# Editing a nanobody against a Desulfovibrionaceae carrier domain-containing protein

The target is a carrier domain-containing protein from Desulfovibrionaceae.

Target sequence: MDSLEIMDGVRGIVADIFECDPGTLSAETRLMTDLPCESIDLLEIGARLGQTFRVPVDDEAAFLRSLRYHVSCGGDPEAVIRREYPHLPPERVKALALSLADPDAAPQLCLGDIAAYIRAALPSA

Starting nanobody, numbered sequentially: EVQLVESGGGLVQPGGSLRLSCAASGFNFRYSIMYWVRQAPGKGLEWVATIGLFGGTTYYVDSVKGRFTISRDNAKKSLYLQMNSLRAEDTAVYYCARLLSARARRRLGLPGGDYRGQGTLVTVSS

Every structure and outcome here is a computed prediction, and none has been measured.

1. The outcome of R98Y with L99Y, both in the binder's CDR3, is a large predicted loss of binding relative to the starting design. Binder Arg98 originally forms a salt bridge with target Asp16, while Leu99 only grazes target Asp16 and Arg48. The mutant cannot be placed reliably on the target. Losing the charge pair is a plausible cause, but two adjacent tyrosines may also crowd the base of the loop. The starting design remains the incumbent.

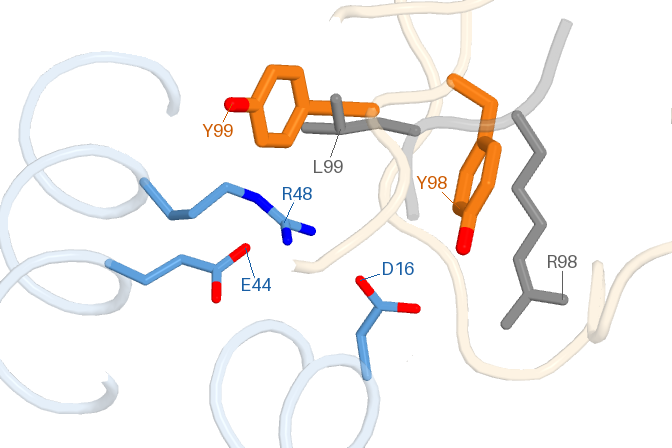
R98Y and L99Y near target Asp16, Glu44 and Arg48, with old side chains in gray, new ones in orange and target residues in blue. Dashes in these pictures mark polar contacts in a single prediction; the text goes by what most predictions agree on, which may be fewer bonds.

2. The predicted effect of L53N in CDR2 and S101G in CDR3, judged against the incumbent, is a large reduction in binding. Before the edits, binder Leu53 rests against target Gly12, and binder Ser101 sits against target Ile17 and hydrogen bonds to its backbone. No dependable complex emerges afterward. Asparagine makes a nonpolar contact polar, while glycine removes a hydroxyl and adds flexibility, so either could be responsible.

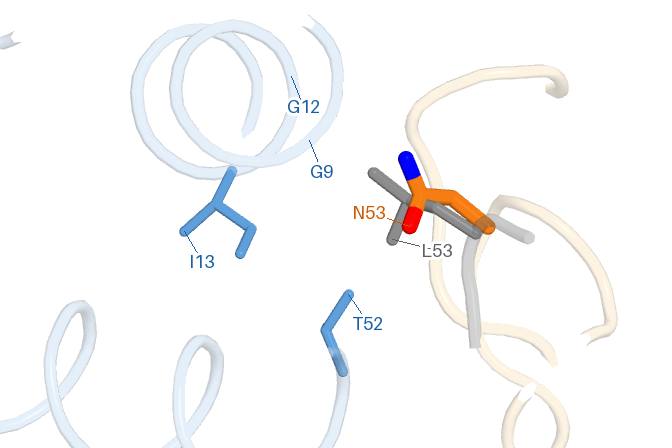
L53N overlaid on the earlier design's pose, near target Gly9, Gly12, Ile13 and Thr52.

3. Once Y31K in CDR1 and R103V in CDR3 are introduced, the nanobody is predicted to bind far more weakly. Binder Tyr31 normally hydrogen bonds to target Asp8 and lies across Asp8, Gly12 and Pro22. Binder Arg103 leans on target Phe18, hydrogen bonds to the Pro36 backbone and pairs with Asp41. The mutant's placement is uncertain, but lysine lacks the ring and valine lacks both reach and charge.

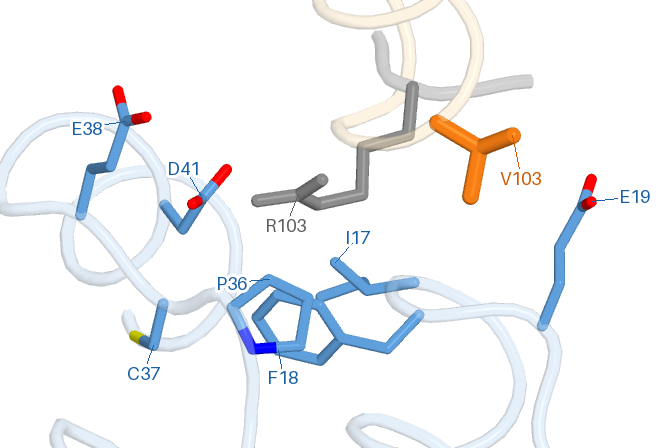
R103V with nearby target residues, including Phe18, Pro36 and Asp41.

4. The outcome of I33F in CDR1 is a predicted gain in binding. Like isoleucine, the phenylalanine sits against target Arg48 and Gln51, and binder Leu53 now also meets target Ile13. The broader ring may cover the methylene groups of those long polar side chains better and settle the neighboring loop. This mutant becomes the incumbent.

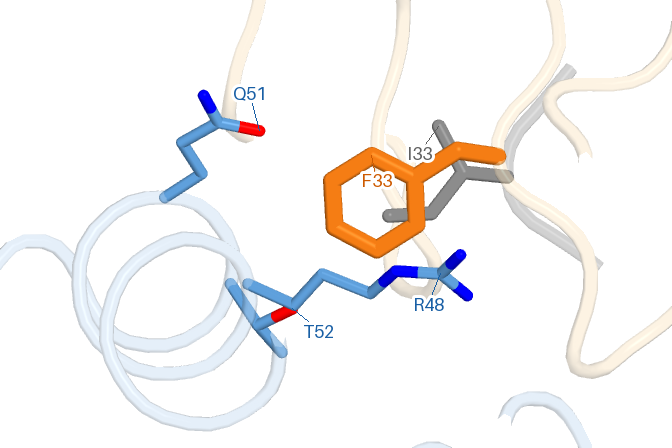
I33F beside target Arg48, Gln51 and Thr52.

5. The effect of Y31P in CDR1 with F54P in CDR2 is a steep reduction in computed binding. In the incumbent, Tyr31 engages target Asp8, Gly12 and Pro22, while Phe54 covers target Met1, Gly9, Thr52 and Phe53. The mutant has no trustworthy binding geometry. The prolines remove both aromatic surfaces and may also distort the loop backbones.

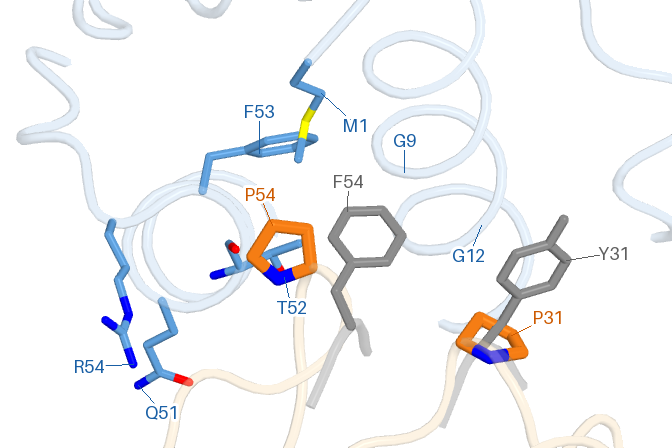
Y31P and F54P overlaid on the earlier design's pose, with target residues including Met1, Gly9, Gly12, Thr52 and Phe53.

6. With L53N and G56D introduced into CDR2, the nanobody becomes a much weaker predicted binder. Position 53 gives up its packing against target Ile13 and only brushes target Thr52. The backbone hydrogen bond from binder Gly56 to target Arg54 disappears, and the aspartate finds no lasting partner despite that nearby positive charge. Binder Phe54 also loses target Met1, and binder Thr57 loses target Gln51, suggesting that the loop shifts.

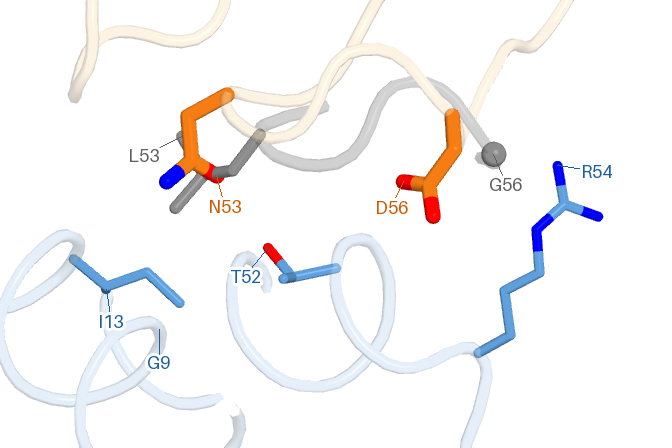
L53N and G56D near target Gly9, Ile13, Thr52 and Arg54.

7. The outcome of R103F in CDR3 is a large loss of predicted binding. The ring finds plenty to touch on the target, namely Ile17, Phe18, Glu19 and Pro36. However, it cannot reproduce arginine's salt bridge to target Asp41 or its hydrogen bond to the Pro36 backbone, and binder Phe54 also leaves target Met1. Extra packing apparently cannot replace the polar interactions in this acidic region.

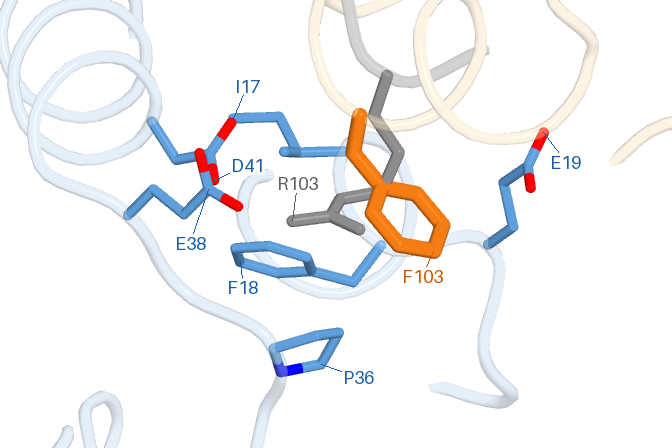
R103F among target Ile17, Phe18, Glu19, Pro36, Glu38 and Asp41.

8. The effect of R30K with S32N in CDR1, judged against the incumbent, is a sharp reduction in modelled binding. Binder Arg30 starts out paired with target Asp8, and Ser32 scarcely reaches target Asp16. The mutant yields no reliable complex to inspect. Lysine keeps the charge and asparagine stays polar, so the old contacts do not readily explain the size of the drop.

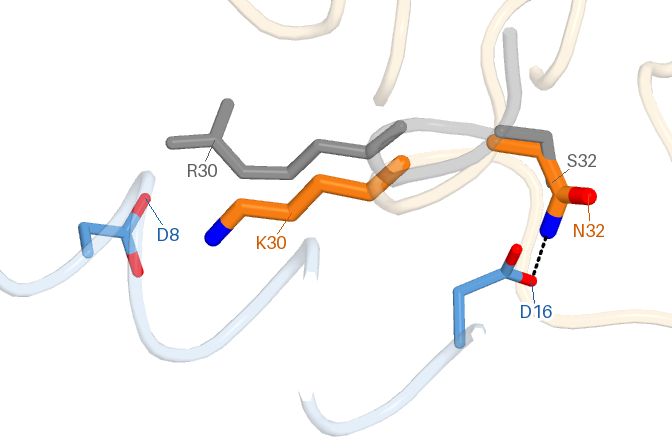
R30K and S32N beside target Asp8 and Asp16.

9. Once G52A and T58A are introduced into CDR2, the nanobody is predicted to bind more tightly. Binder Gly52 has no consistent contact, whereas the alanine nestles against target Thr52. Position 58 only skims target Arg54 either way. Elsewhere, binder Tyr59 gains a hydrogen bond to the target Gln51 backbone and binder Leu99 settles against target Arg48, although binder Thr57 loses its packing with Gln51. The new methyl at position 52 may fill a small gap, but neither edit is tested alone. Both are carried into the new incumbent.

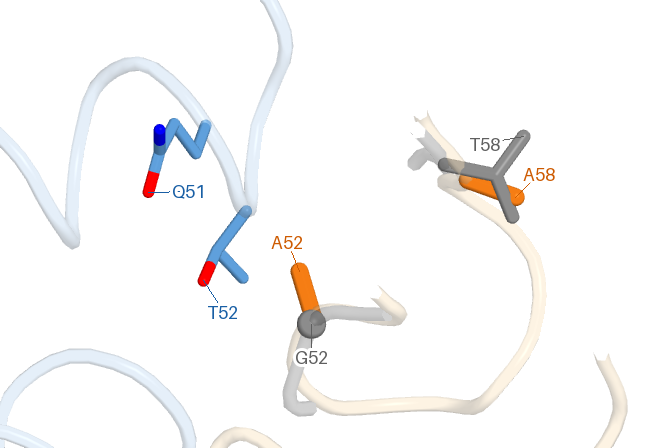
G52A and T58A with target Gln51 and Thr52.

10. The outcome of S32K in CDR1 with L53M in CDR2 is a predicted loss of binding. Locally it looks attractive: Lys32 forms a salt bridge with target Asp16, and Met53 spans target Gly9, Ile13 and Thr52. But binder Ala52 trades target Thr52 for Gln51, and binder Phe54 trades target Phe53 for Asp8. Binder Gly56 gains a backbone hydrogen bond to target Arg54, while binder Thr57 loses its bond to the target Thr52 backbone. Rearranging CDR2 may cost more than the new contacts return.

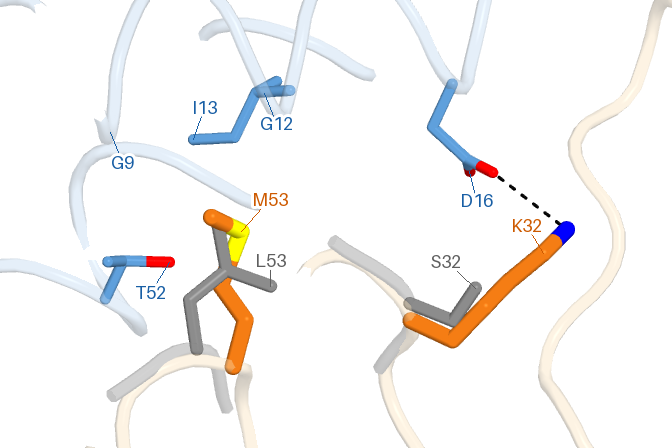
S32K and L53M near target Gly9, Gly12, Ile13, Asp16 and Thr52.

11. The effect of L53N alone is a large reduction in predicted binding. The asparagine hydrogen bonds to target Thr52 in place of leucine's packing against target Ile13. Binder Phe54 picks up target Glu5, but binder Leu99 and Arg107 lose their packing with target Arg48 and Glu19, respectively. This isolates the edit and suggests that a hydrogen bond is a poor substitute for a nonpolar fit against this helix.

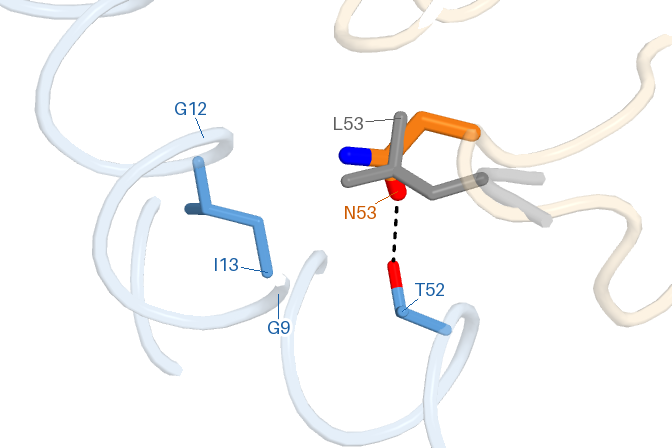
L53N beside target Gly9, Gly12, Ile13 and Thr52.

12. Once Y59K in CDR2 and L100T in CDR3 are introduced, expected binding becomes far weaker. The incumbent's Tyr59 lies against target Gln51 and hydrogen bonds to its backbone, while Leu100 makes only glancing contact with target Arg48. The mutant has no well-defined position on the target. The tyrosine is the more visible loss, though the leucine could be supporting the shape of CDR3.

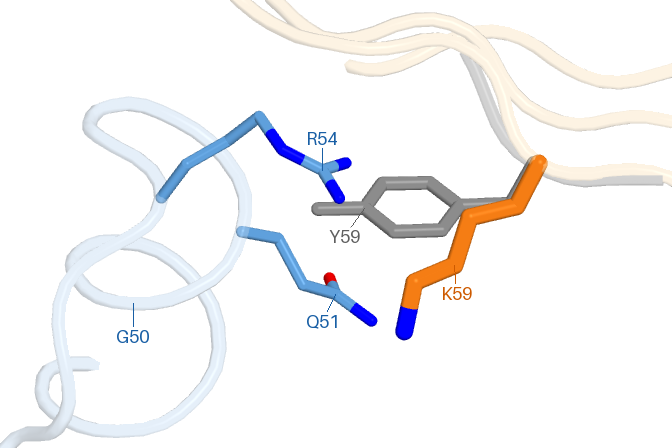
Y59K overlaid on the earlier design's pose, near target Gly50, Gln51 and Arg54.

13. The outcome of R106D in CDR3 is a heavy loss of computed binding. The arginine only just reaches target Glu38, and the aspartate makes no stable contact. Binder Leu53, Leu99 and Arg107 lose their packing with target Ile13, Arg48 and Glu19, respectively. Reversing a charge beside an acidic loop probably creates repulsion, which needs no close contact to act.

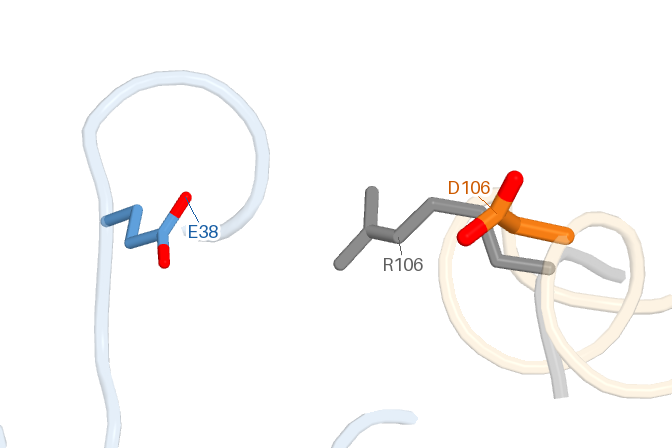
R106D near target Glu38.

14. The effect of F33I with L53N, judged against the incumbent, is a large predicted reduction in binding. The restored CDR1 isoleucine keeps target Arg48 but lets go of Gln51, and Asn53 merely grazes target Gly12, Ile13 and Thr52. Packing also lapses between binder Tyr31 and target Asp8, and between binder Leu99 and target Arg48. This agrees with the single edits at both positions.

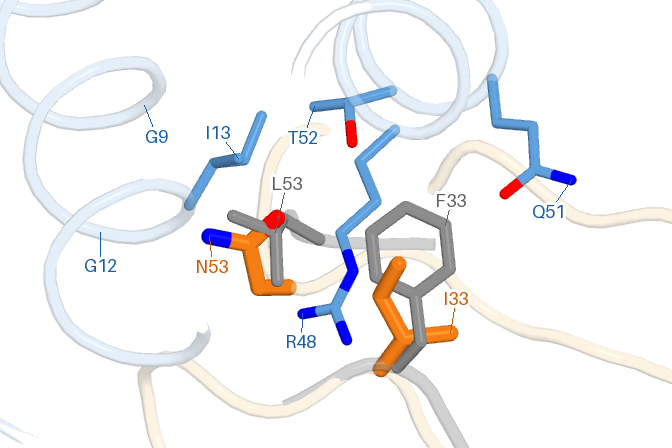
F33I and L53N with target Gly9, Gly12, Ile13, Arg48, Gln51 and Thr52.

15. Once R105H is introduced into CDR3, the nanobody is predicted to be a far weaker binder. Binder Arg105 has only marginal contact with target Glu44, yet the mutant cannot be positioned with any confidence. Direct contacts do not explain this. Histidine is mostly uncharged at neutral pH, so reduced long-range attraction is one possibility, and an altered loop shape is another.

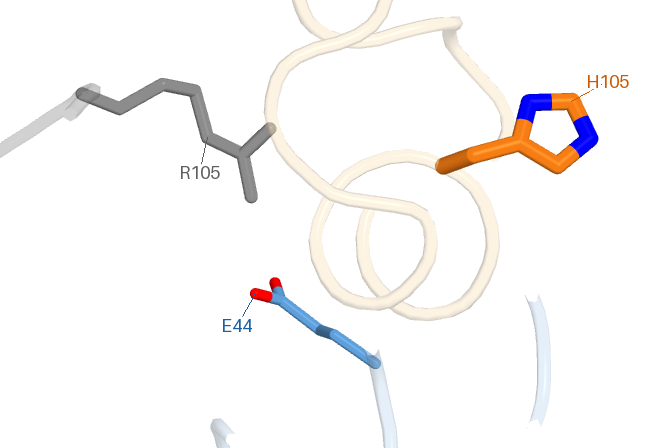
R105H overlaid on the earlier design's pose, near target Glu44.

16. The outcome of R103W with R105L in CDR3 is a large predicted loss of binding. Tryptophan covers target Phe18, Glu19 and Pro36 but forfeits the Asp41 salt bridge and the Pro36 backbone bond, and the leucine finds no steady partner. Binder Ser32 and Thr57 gain hydrogen bonds to target Asp16 and Arg54, respectively, and binder Arg106 takes over target Asp41. Meanwhile, binder Ala52 leaves target Thr52, and binder Thr57 and Tyr59 lose their bonds to the target backbone. The replacements seem insufficient to offset a less positive CDR3 and a loosened CDR2.

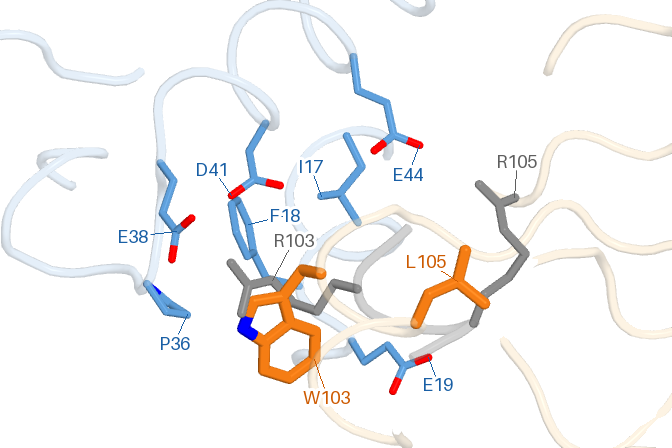
R103W and R105L with target residues including Phe18, Glu19, Pro36, Asp41 and Glu44.

The best design overall is mutant 9, which carries I33F, G52A and T58A. It is predicted to bind far better than the start, and its interface is modelled with confidence.

Final sequence: EVQLVESGGGLVQPGGSLRLSCAASGFNFRYSFMYWVRQAPGKGLEWVATIALFGGTAYYVDSVKGRFTISRDNAKKSLYLQMNSLRAEDTAVYYCARLLSARARRRLGLPGGDYRGQGTLVTVSS

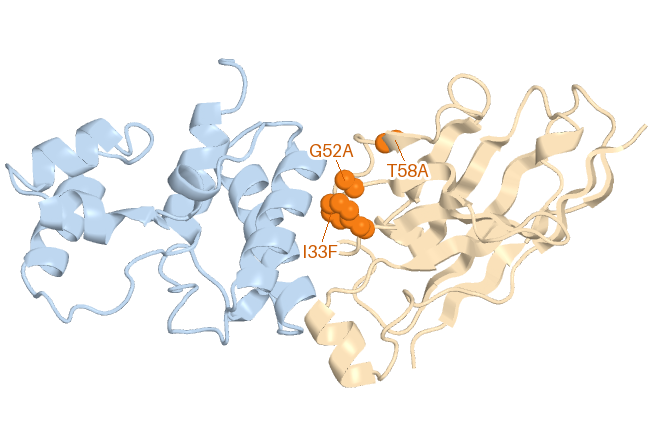
The whole final complex, with the target in pale blue, the binder in pale orange and the I33F, G52A and T58A side chains as orange spheres.

The predictions favor a binder that meets this target's acidic residues with positive charge. Binder Arg30, Arg98, Arg103 and Arg107 pair with target Asp8, Asp16, Asp41 and Glu19, respectively. Among these, the evidence is clearest at position 103, where an aromatic ring does not replace arginine. Single edits also favor keeping binder Arg105 and Arg106, however peripheral they look. Binder Ser101 and the Ala102 backbone add hydrogen bonds to target Ile17 and Glu44.

Against the target's helices, the predictions favor closely fitting nonpolar and aromatic side chains, especially binder Phe33 on target Arg48 and Gln51, and binder Leu53 on target Ile13. Alanines at binder positions 52 and 58 are favored as a pair. Binder Tyr31, Phe54, Tyr59 and Leu99 complete the packing and look worth keeping, though each is only changed alongside another edit. Avoid asparagine at position 53, removing positive charge from CDR3, and replacing the contacting aromatics with proline or lysine. Be wary, too, of larger side chains that gain contacts while displacing those CDR2 already makes.